# Nanobody swaps against a Solirubrobacterales ABM domain-containing protein

The target is an ABM domain-containing protein from Solirubrobacterales.

Target sequence: MYAVVRSYSGQGASEVFDLIEQKAKDVESLLSGVPGFVSYTAVRRDDGGVTVTVCKDKAGTDESTRRAAEFVKENASAPGNPPAITEGDAVVQFSS

Starting nanobody, numbered sequentially along the chain: QVQLQESGGGLVQPGGSLRLSCAASGRTESALYSSWFRQAPGKEREFVAVARGALSRTFYADSVQGRFTVSRDDAKNTVYLQMNSLKPEDTAVYYCAISLRYRRDGGYDYWGQGTQVTVSS

Structure prediction before any mutation:
Amino acid sequence: MYAVVRSYSGQGASEVFDLIEQKAKDVESLLSGVPGFVSYTAVRRDDGGVTVTVCKDKAGTDESTRRAAEFVKENASAPGNPPAITEGDAVVQFSS
Amino acid sequence: QVQLQESGGGLVQPGGSLRLSCAASGRTESALYSSWFRQAPGKEREFVAVARGALSRTFYADSVQGRFTVSRDDAKNTVYLQMNSLKPEDTAVYYCAISLRYRRDGGYDYWGQGTQVTVSS
């Protein structure tokens, strides 16, 4: 499995998380449709936050990044900073 | 500009129930936070309950946990507070508050005028 961490900070970052929370059902629909989608977590801080997406492979996480950028572009009131990307093999994952 | 109007307050006996409503006008977007606060005479305004985000995650003050339920109807731009097992200590003016965005200071963008709840024994 492969994971991408999208870190949002600075201009527009707080609005990104407002949108994620306000439109969480749309975000779920959008990302669950990515081939090989496994999980999504959004972690909010005062000035932005991080999202963690896990997919079967890198093609999936790359598509999730493209869809996330489109979601922000379509819904945000103004252009903001793109996220910083950290990605790699998901070597340990479990949930209850 | 958003205006909030609470309703449903009144006089009730201990153990009784009331449902407060808060109608929002002047907005077309769902609130990020929809909250209830209260203020008893001689006391500071205190948090009661909040519904957060589209998934309506809720949080309650310890003093009302298990007795009060916050909910909202986004189609009607209305937030509700169902108050059960009311106690004399719940006597206060109840205020609705909403924010359309996250605020670092924990504050709210819009406030209602308040509705009186009196629990008399």

All structures and effects on binding described here come from computational prediction, not from experiment.

## CDR1 and CDR3 at the helix and Asp46

The first candidate, L32N, makes the modelled interaction much weaker. In the starting design, CDR1 residue Leu32 rests against Asp18, Glu21 and Gln22 in a helical stretch of the target. Asparagine is shorter and polar, and probably covers the carbon portions of these side chains less well. The variant has no reliable pose, so its own contacts are unknown.

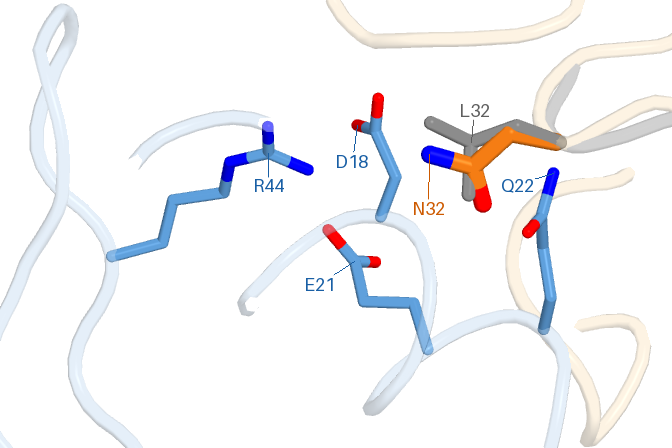
L32N overlaid on the earlier pose near target Asp18, Glu21 and Gln22, with the old side chain gray, the new one orange and target residues blue. In every panel, a dashed line is a polar contact in that particular model; only those that persist from model to model count as bonds in the text.

With R104G, predicted affinity falls. Arg104 in CDR3 lies against target Asp46, whereas the glycine variant cannot be placed with confidence. Removing the side chain gives up that contact and may also loosen the loop.

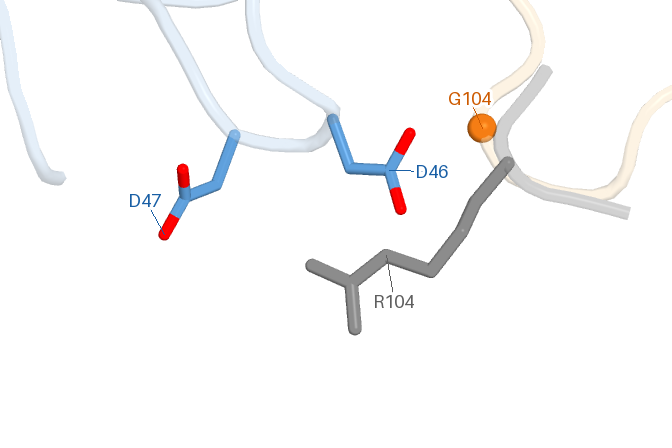
R104G overlaid on the earlier pose, with target Asp46 and Asp47.

L32P is predicted to be highly damaging. No dependable pose replaces the one in which the binder's Leu32 meets target Asp18, Glu21 and Gln22. Proline is nonpolar, but it lacks leucine's reach and constrains the backbone. Together with the asparagine result, this suggests that the site needs a projecting hydrophobic side chain.

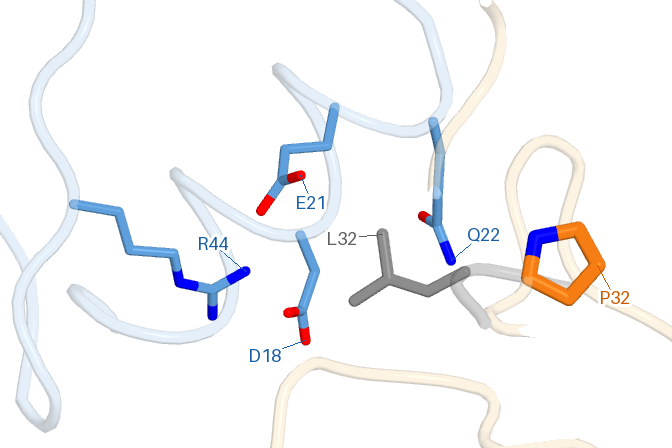
L32P overlaid on the earlier pose, with target Asp18, Glu21 and Gln22.

## CDR2 and CDR1 around target Glu21 to Lys25

R52S is predicted to destabilize the complex severely. Arg52 in CDR2 forms a salt bridge with target Glu21, although it also sits near the positive charge of target Arg44. Serine is too short and lacks the charge to keep that bridge, and the binder's placement becomes uncertain. The attraction to Glu21 apparently outweighs any repulsion from Arg44.

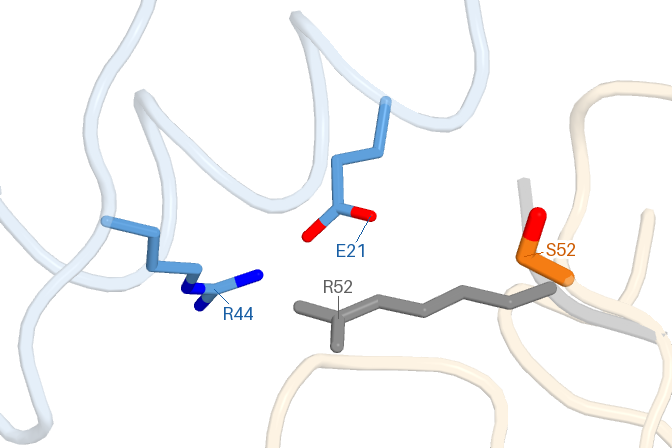
R52S overlaid on the earlier pose, with target Glu21 and Arg44.

A54Q is predicted to be beneficial and becomes the running best. Ala54 in CDR2 touches target Gln22 and shares a main-chain hydrogen bond with Glu21. Glutamine keeps both, extends along Lys23 and Lys25, and hydrogen-bonds to the target backbone at Ala24 and Lys25. Its long, neutral side chain seems well suited to reaching these exposed peptide groups. In CDR1, Ser30 also gains a backbone hydrogen bond to target Gln22.

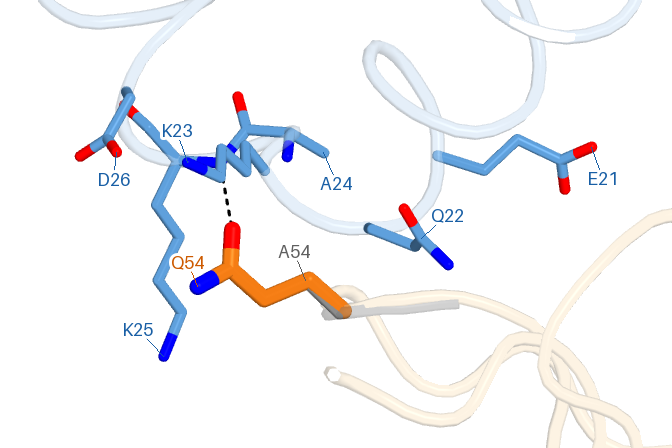
A54Q beside target residues Glu21 through Asp26.

Predicted affinity falls sharply with S30K. The binder's Ser30 sits against target Gln22 and bonds to it through the backbone, while the lysine variant yields no trustworthy arrangement. A long, positive side chain may be unwelcome near the target's Lys23 and Lys25.

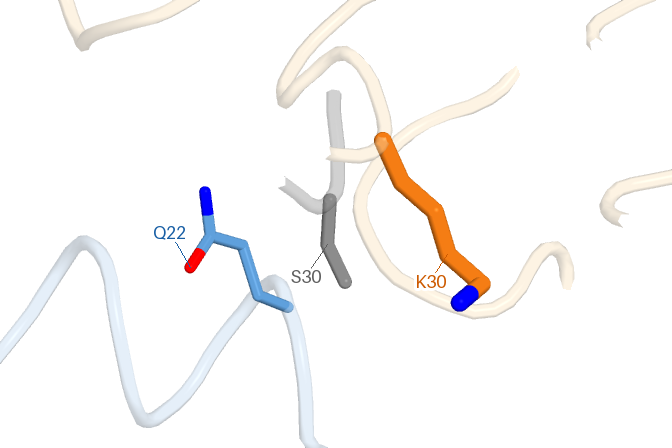
S30K with target Gln22.

Q54R is predicted to be strongly deleterious. The contacts of the binder's Gln54 with target Glu21 through Lys25 give way to an uncertain pose. Arginine can donate hydrogen bonds, but it is probably too long for the same geometry, and it brings positive charge toward the target's lysines.

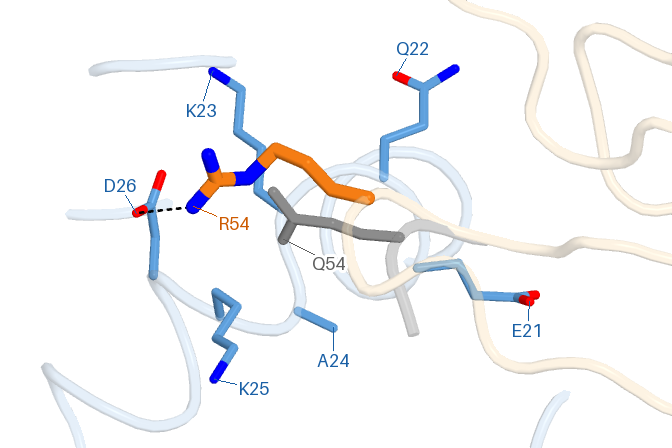
Q54R beside target residues Glu21 through Asp26.

With S30D the modelled interaction gets stronger, and the swap joins A54Q in the running best. Asp30 keeps serine's backbone hydrogen bond to target Gln22 but no longer nestles against that residue. Since it adds no direct contact, the gain may reflect longer-range attraction to target Lys23 and Lys25, which would also fit the result for lysine here.

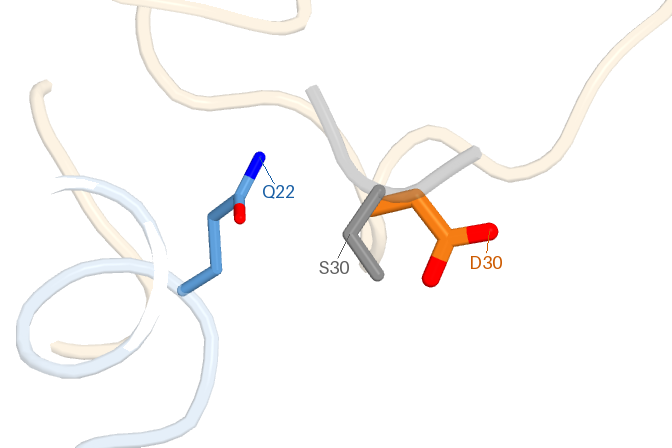
S30D with target Gln22.

## The rim of the interface and the CDR2 turn

L100Y is predicted to be advantageous and is carried forward. At this CDR3 position, leucine and tyrosine both make a backbone hydrogen bond to target Gln22, so the contacts do not explain the gain. The aromatic ring might help support the loop.

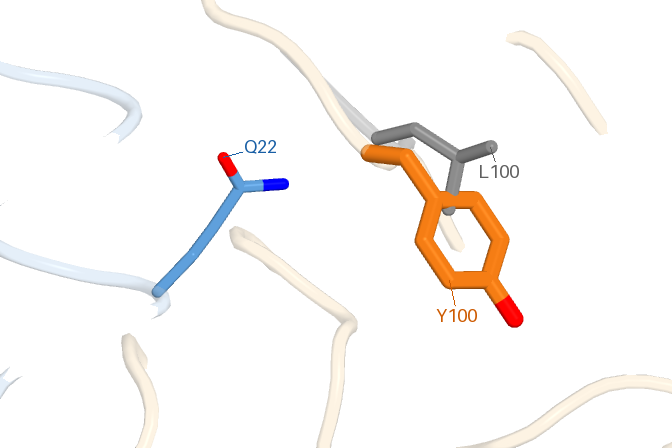
L100Y with target Gln22.

E29G is predicted to be neutral, and the running best keeps its glutamate. Glu29 in CDR1 forms a salt bridge with target Lys25, whereas glycine makes no lasting contact. In the variant, however, the binder's Asp30 settles against target Gln22 and pairs with Lys23. One charge pair may simply compensate for the other.

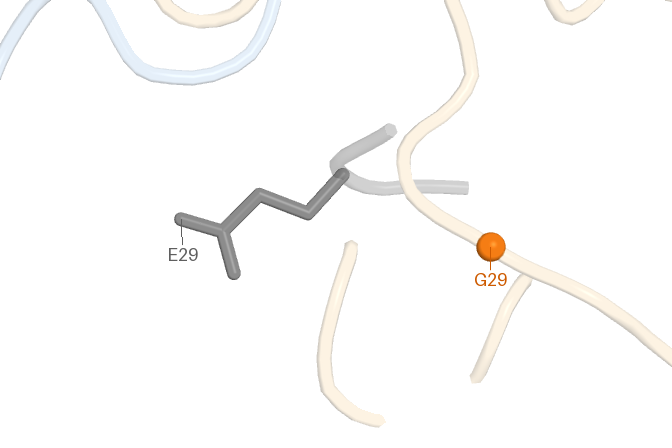
E29G, with the previous binder overlaid on the new pose and no target residue near enough to be drawn.

The modelled interaction gets far weaker with G53R. Gly53 in CDR2 only grazes target Glu21, and the arginine variant has no well-defined pose despite the opposite charge nearby. A large side chain could crowd the helix or distort the turn between the binder's Arg52 and Gln54.

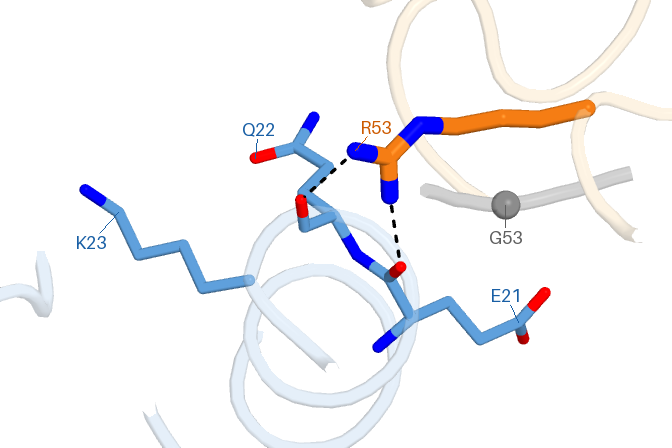
G53R with target Glu21, Gln22 and Lys23.

## CDR3 near target Asp18 and Asp46, and CDR2 position 54

R104H is predicted to be tolerated, with no real gain, and is not kept. In the running best, Arg104 makes only glancing contact with target Asp46. Histidine lies more fully against it, and the binder's Leu32 picks up contact with target Asp18. Arginine itself therefore seems dispensable if another sizeable polar residue takes its place.

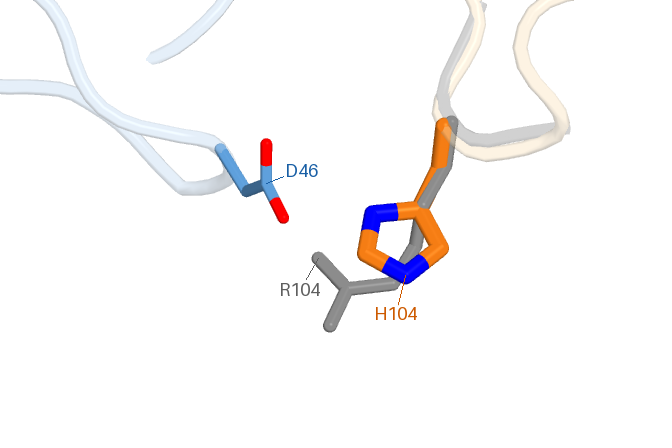
R104H with target Asp46.

R104I is predicted to destabilize the complex greatly, leaving no credible pose. Losing arginine's faint contact with target Asp46 hardly accounts for so large an effect. Isoleucine, which is hydrophobic and branched close to the backbone, may suit neither the acidic surroundings nor the shape of CDR3. Of the residues tried here, only the polar arginine and histidine hold up.

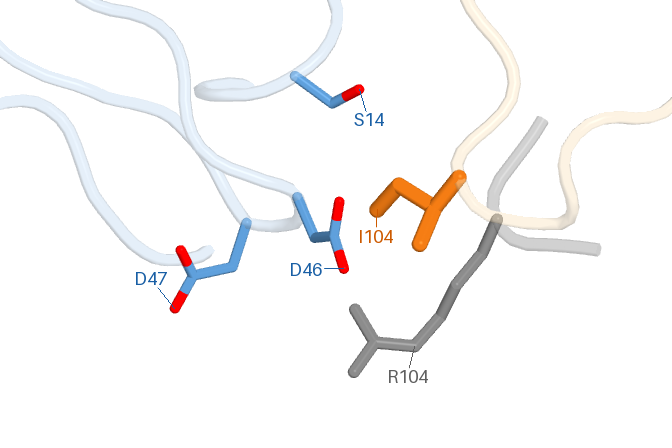
R104I overlaid on the earlier pose, with target Ser14, Asp46 and Asp47.

Q54D causes a steep fall in predicted affinity. The variant cannot be positioned reliably, even though target Lys23 and Lys25 offer opposite charges. Aspartate is shorter than glutamine and, when charged, cannot donate hydrogen bonds to the target backbone at Ala24 and Lys25. Alanine lacks those bonds too and still supports a pose, so the charge itself, close to backbone carbonyls, is a likely additional cost.

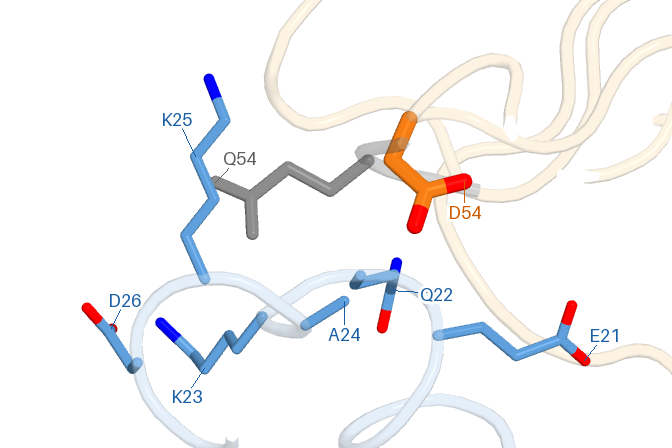
Q54D overlaid on the earlier pose, beside target residues Glu21 through Asp26.

Y102F leaves predicted affinity essentially unchanged and is not adopted. Tyr102 in CDR3 lies against target Arg44 and Asp46, hydrogen-bonds to Asp46, and bonds to Asp18 through its backbone. Phenylalanine loses only the hydrogen bond to Asp46. Meanwhile, the binder's Arg104 gains a salt bridge with target Asp47, and its Leu32 touches target Asp18. The tyrosine hydroxyl either contributes little or is offset by these additions.

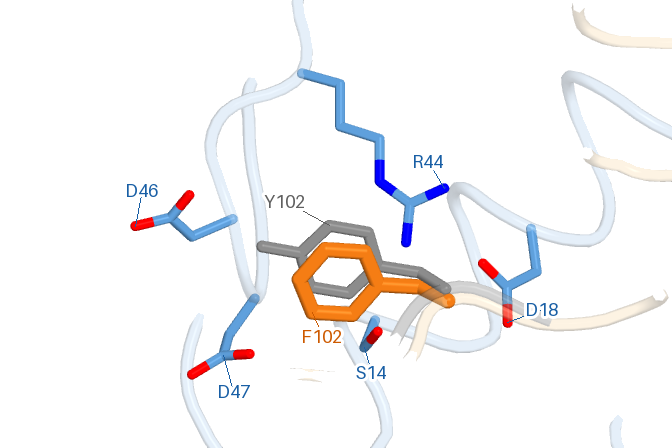
Y102F with target Asp18, Arg44, Asp46 and Asp47.

Y102T is predicted to stabilize the complex and enters the running best. Threonine gives up the ring's contacts with target Arg44 and Asp46, along with the hydrogen bond to Asp46. It retains the backbone bond to Asp18 and adds hydrogen bonds to Asp18 and Arg44. A hydroxyl close to the main chain, able both to donate and to accept, appears to suit these oppositely charged residues better than either aromatic ring. The binder's Leu32 again contacts target Asp18, but it also does so in neutral candidates, so that alone is unlikely to explain the gain.

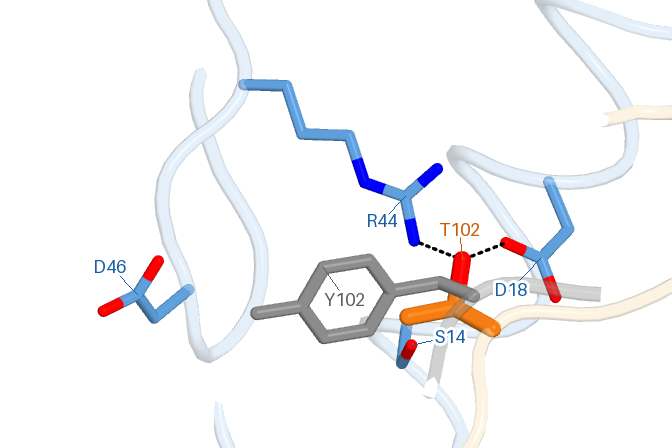
Y102T with target Asp18, Arg44 and Asp46.

## CDR2 at target Glu21

R52Y is predicted to be very damaging. In the running best, the binder's Arg52 both leans on target Glu21 and forms a salt bridge with it. Tyrosine offers bulk and a hydroxyl but no positive charge, and the pose becomes unreliable. Size alone does not seem to replace the ion pair.

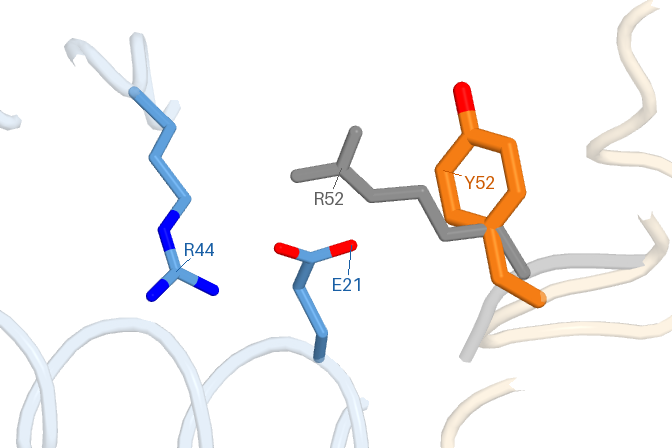
R52Y overlaid on the earlier pose, with target Glu21 and Arg44.

R52S, now made in the running best, again lowers predicted affinity drastically. Serine cannot reproduce arginine's close contact and salt bridge with target Glu21, and no convincing pose emerges. The swaps accumulated elsewhere do not appear to reduce the binder's dependence on Arg52.

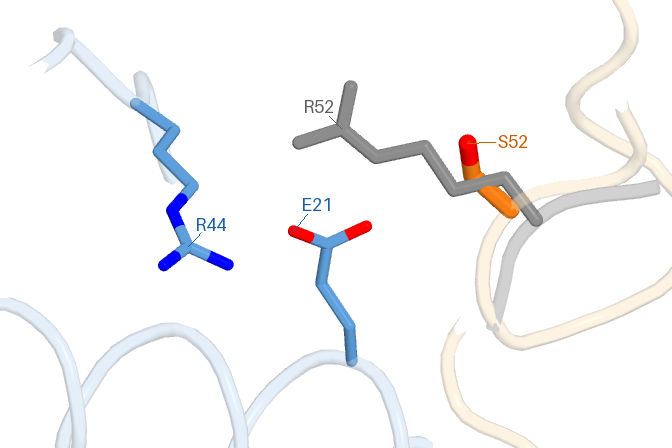
R52S overlaid on the earlier pose, with target Glu21 and Arg44.

## The whole interface

The best design overall carries S30D/A54Q/L100Y/Y102T. Its modelled interaction is much stronger than that of the starting nanobody, and its interface is predicted with confidence.

Final sequence: QVQLQESGGGLVQPGGSLRLSCAASGRTEDALYSSWFRQAPGKEREFVAVARGQLSRTFYADSVQGRFTVSRDDAKNTVYLQMNSLKPEDTAVYYCAISYRTRRDGGYDYWGQGTQVTVSS

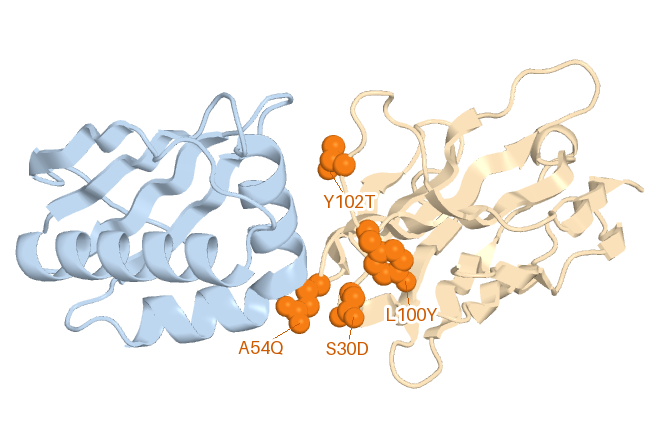
The final complex, with the target pale blue, the binder pale orange and side chains that differ from the start shown as orange spheres.

The predictions favor a binder that follows the target's helical surface from Asp18 to Lys25 and reaches across to Arg44. At the center, they favor leucine at binder position 32 against target Asp18, Glu21 and Gln22, and arginine at 52 to pair with Glu21. Position 53 fares best left as glycine. Position 54 prefers a neutral glutamine that can bond to the target backbone at Ala24 and Lys25. The neighboring Leu55 covers those same residues, although no swap probes it.

Toward the target's lysines, the predictions favor aspartate at binder position 30, while the salt bridge from Glu29 appears replaceable. In CDR3 they favor tyrosine at 100, for reasons the contacts leave open, and threonine at 102 to link target Asp18 and Arg44. Position 104, beside target Asp46, accepts arginine or histidine.

The predictions argue against asparagine or proline at binder position 32, losing the positive charge at 52, lysine at 30, arginine at 53, either charge at 54, and glycine or isoleucine at 104. An opposite charge nearby on the target is not enough to justify a swap, since the side chain probably also needs the right length and hydrogen-bonding groups for its site.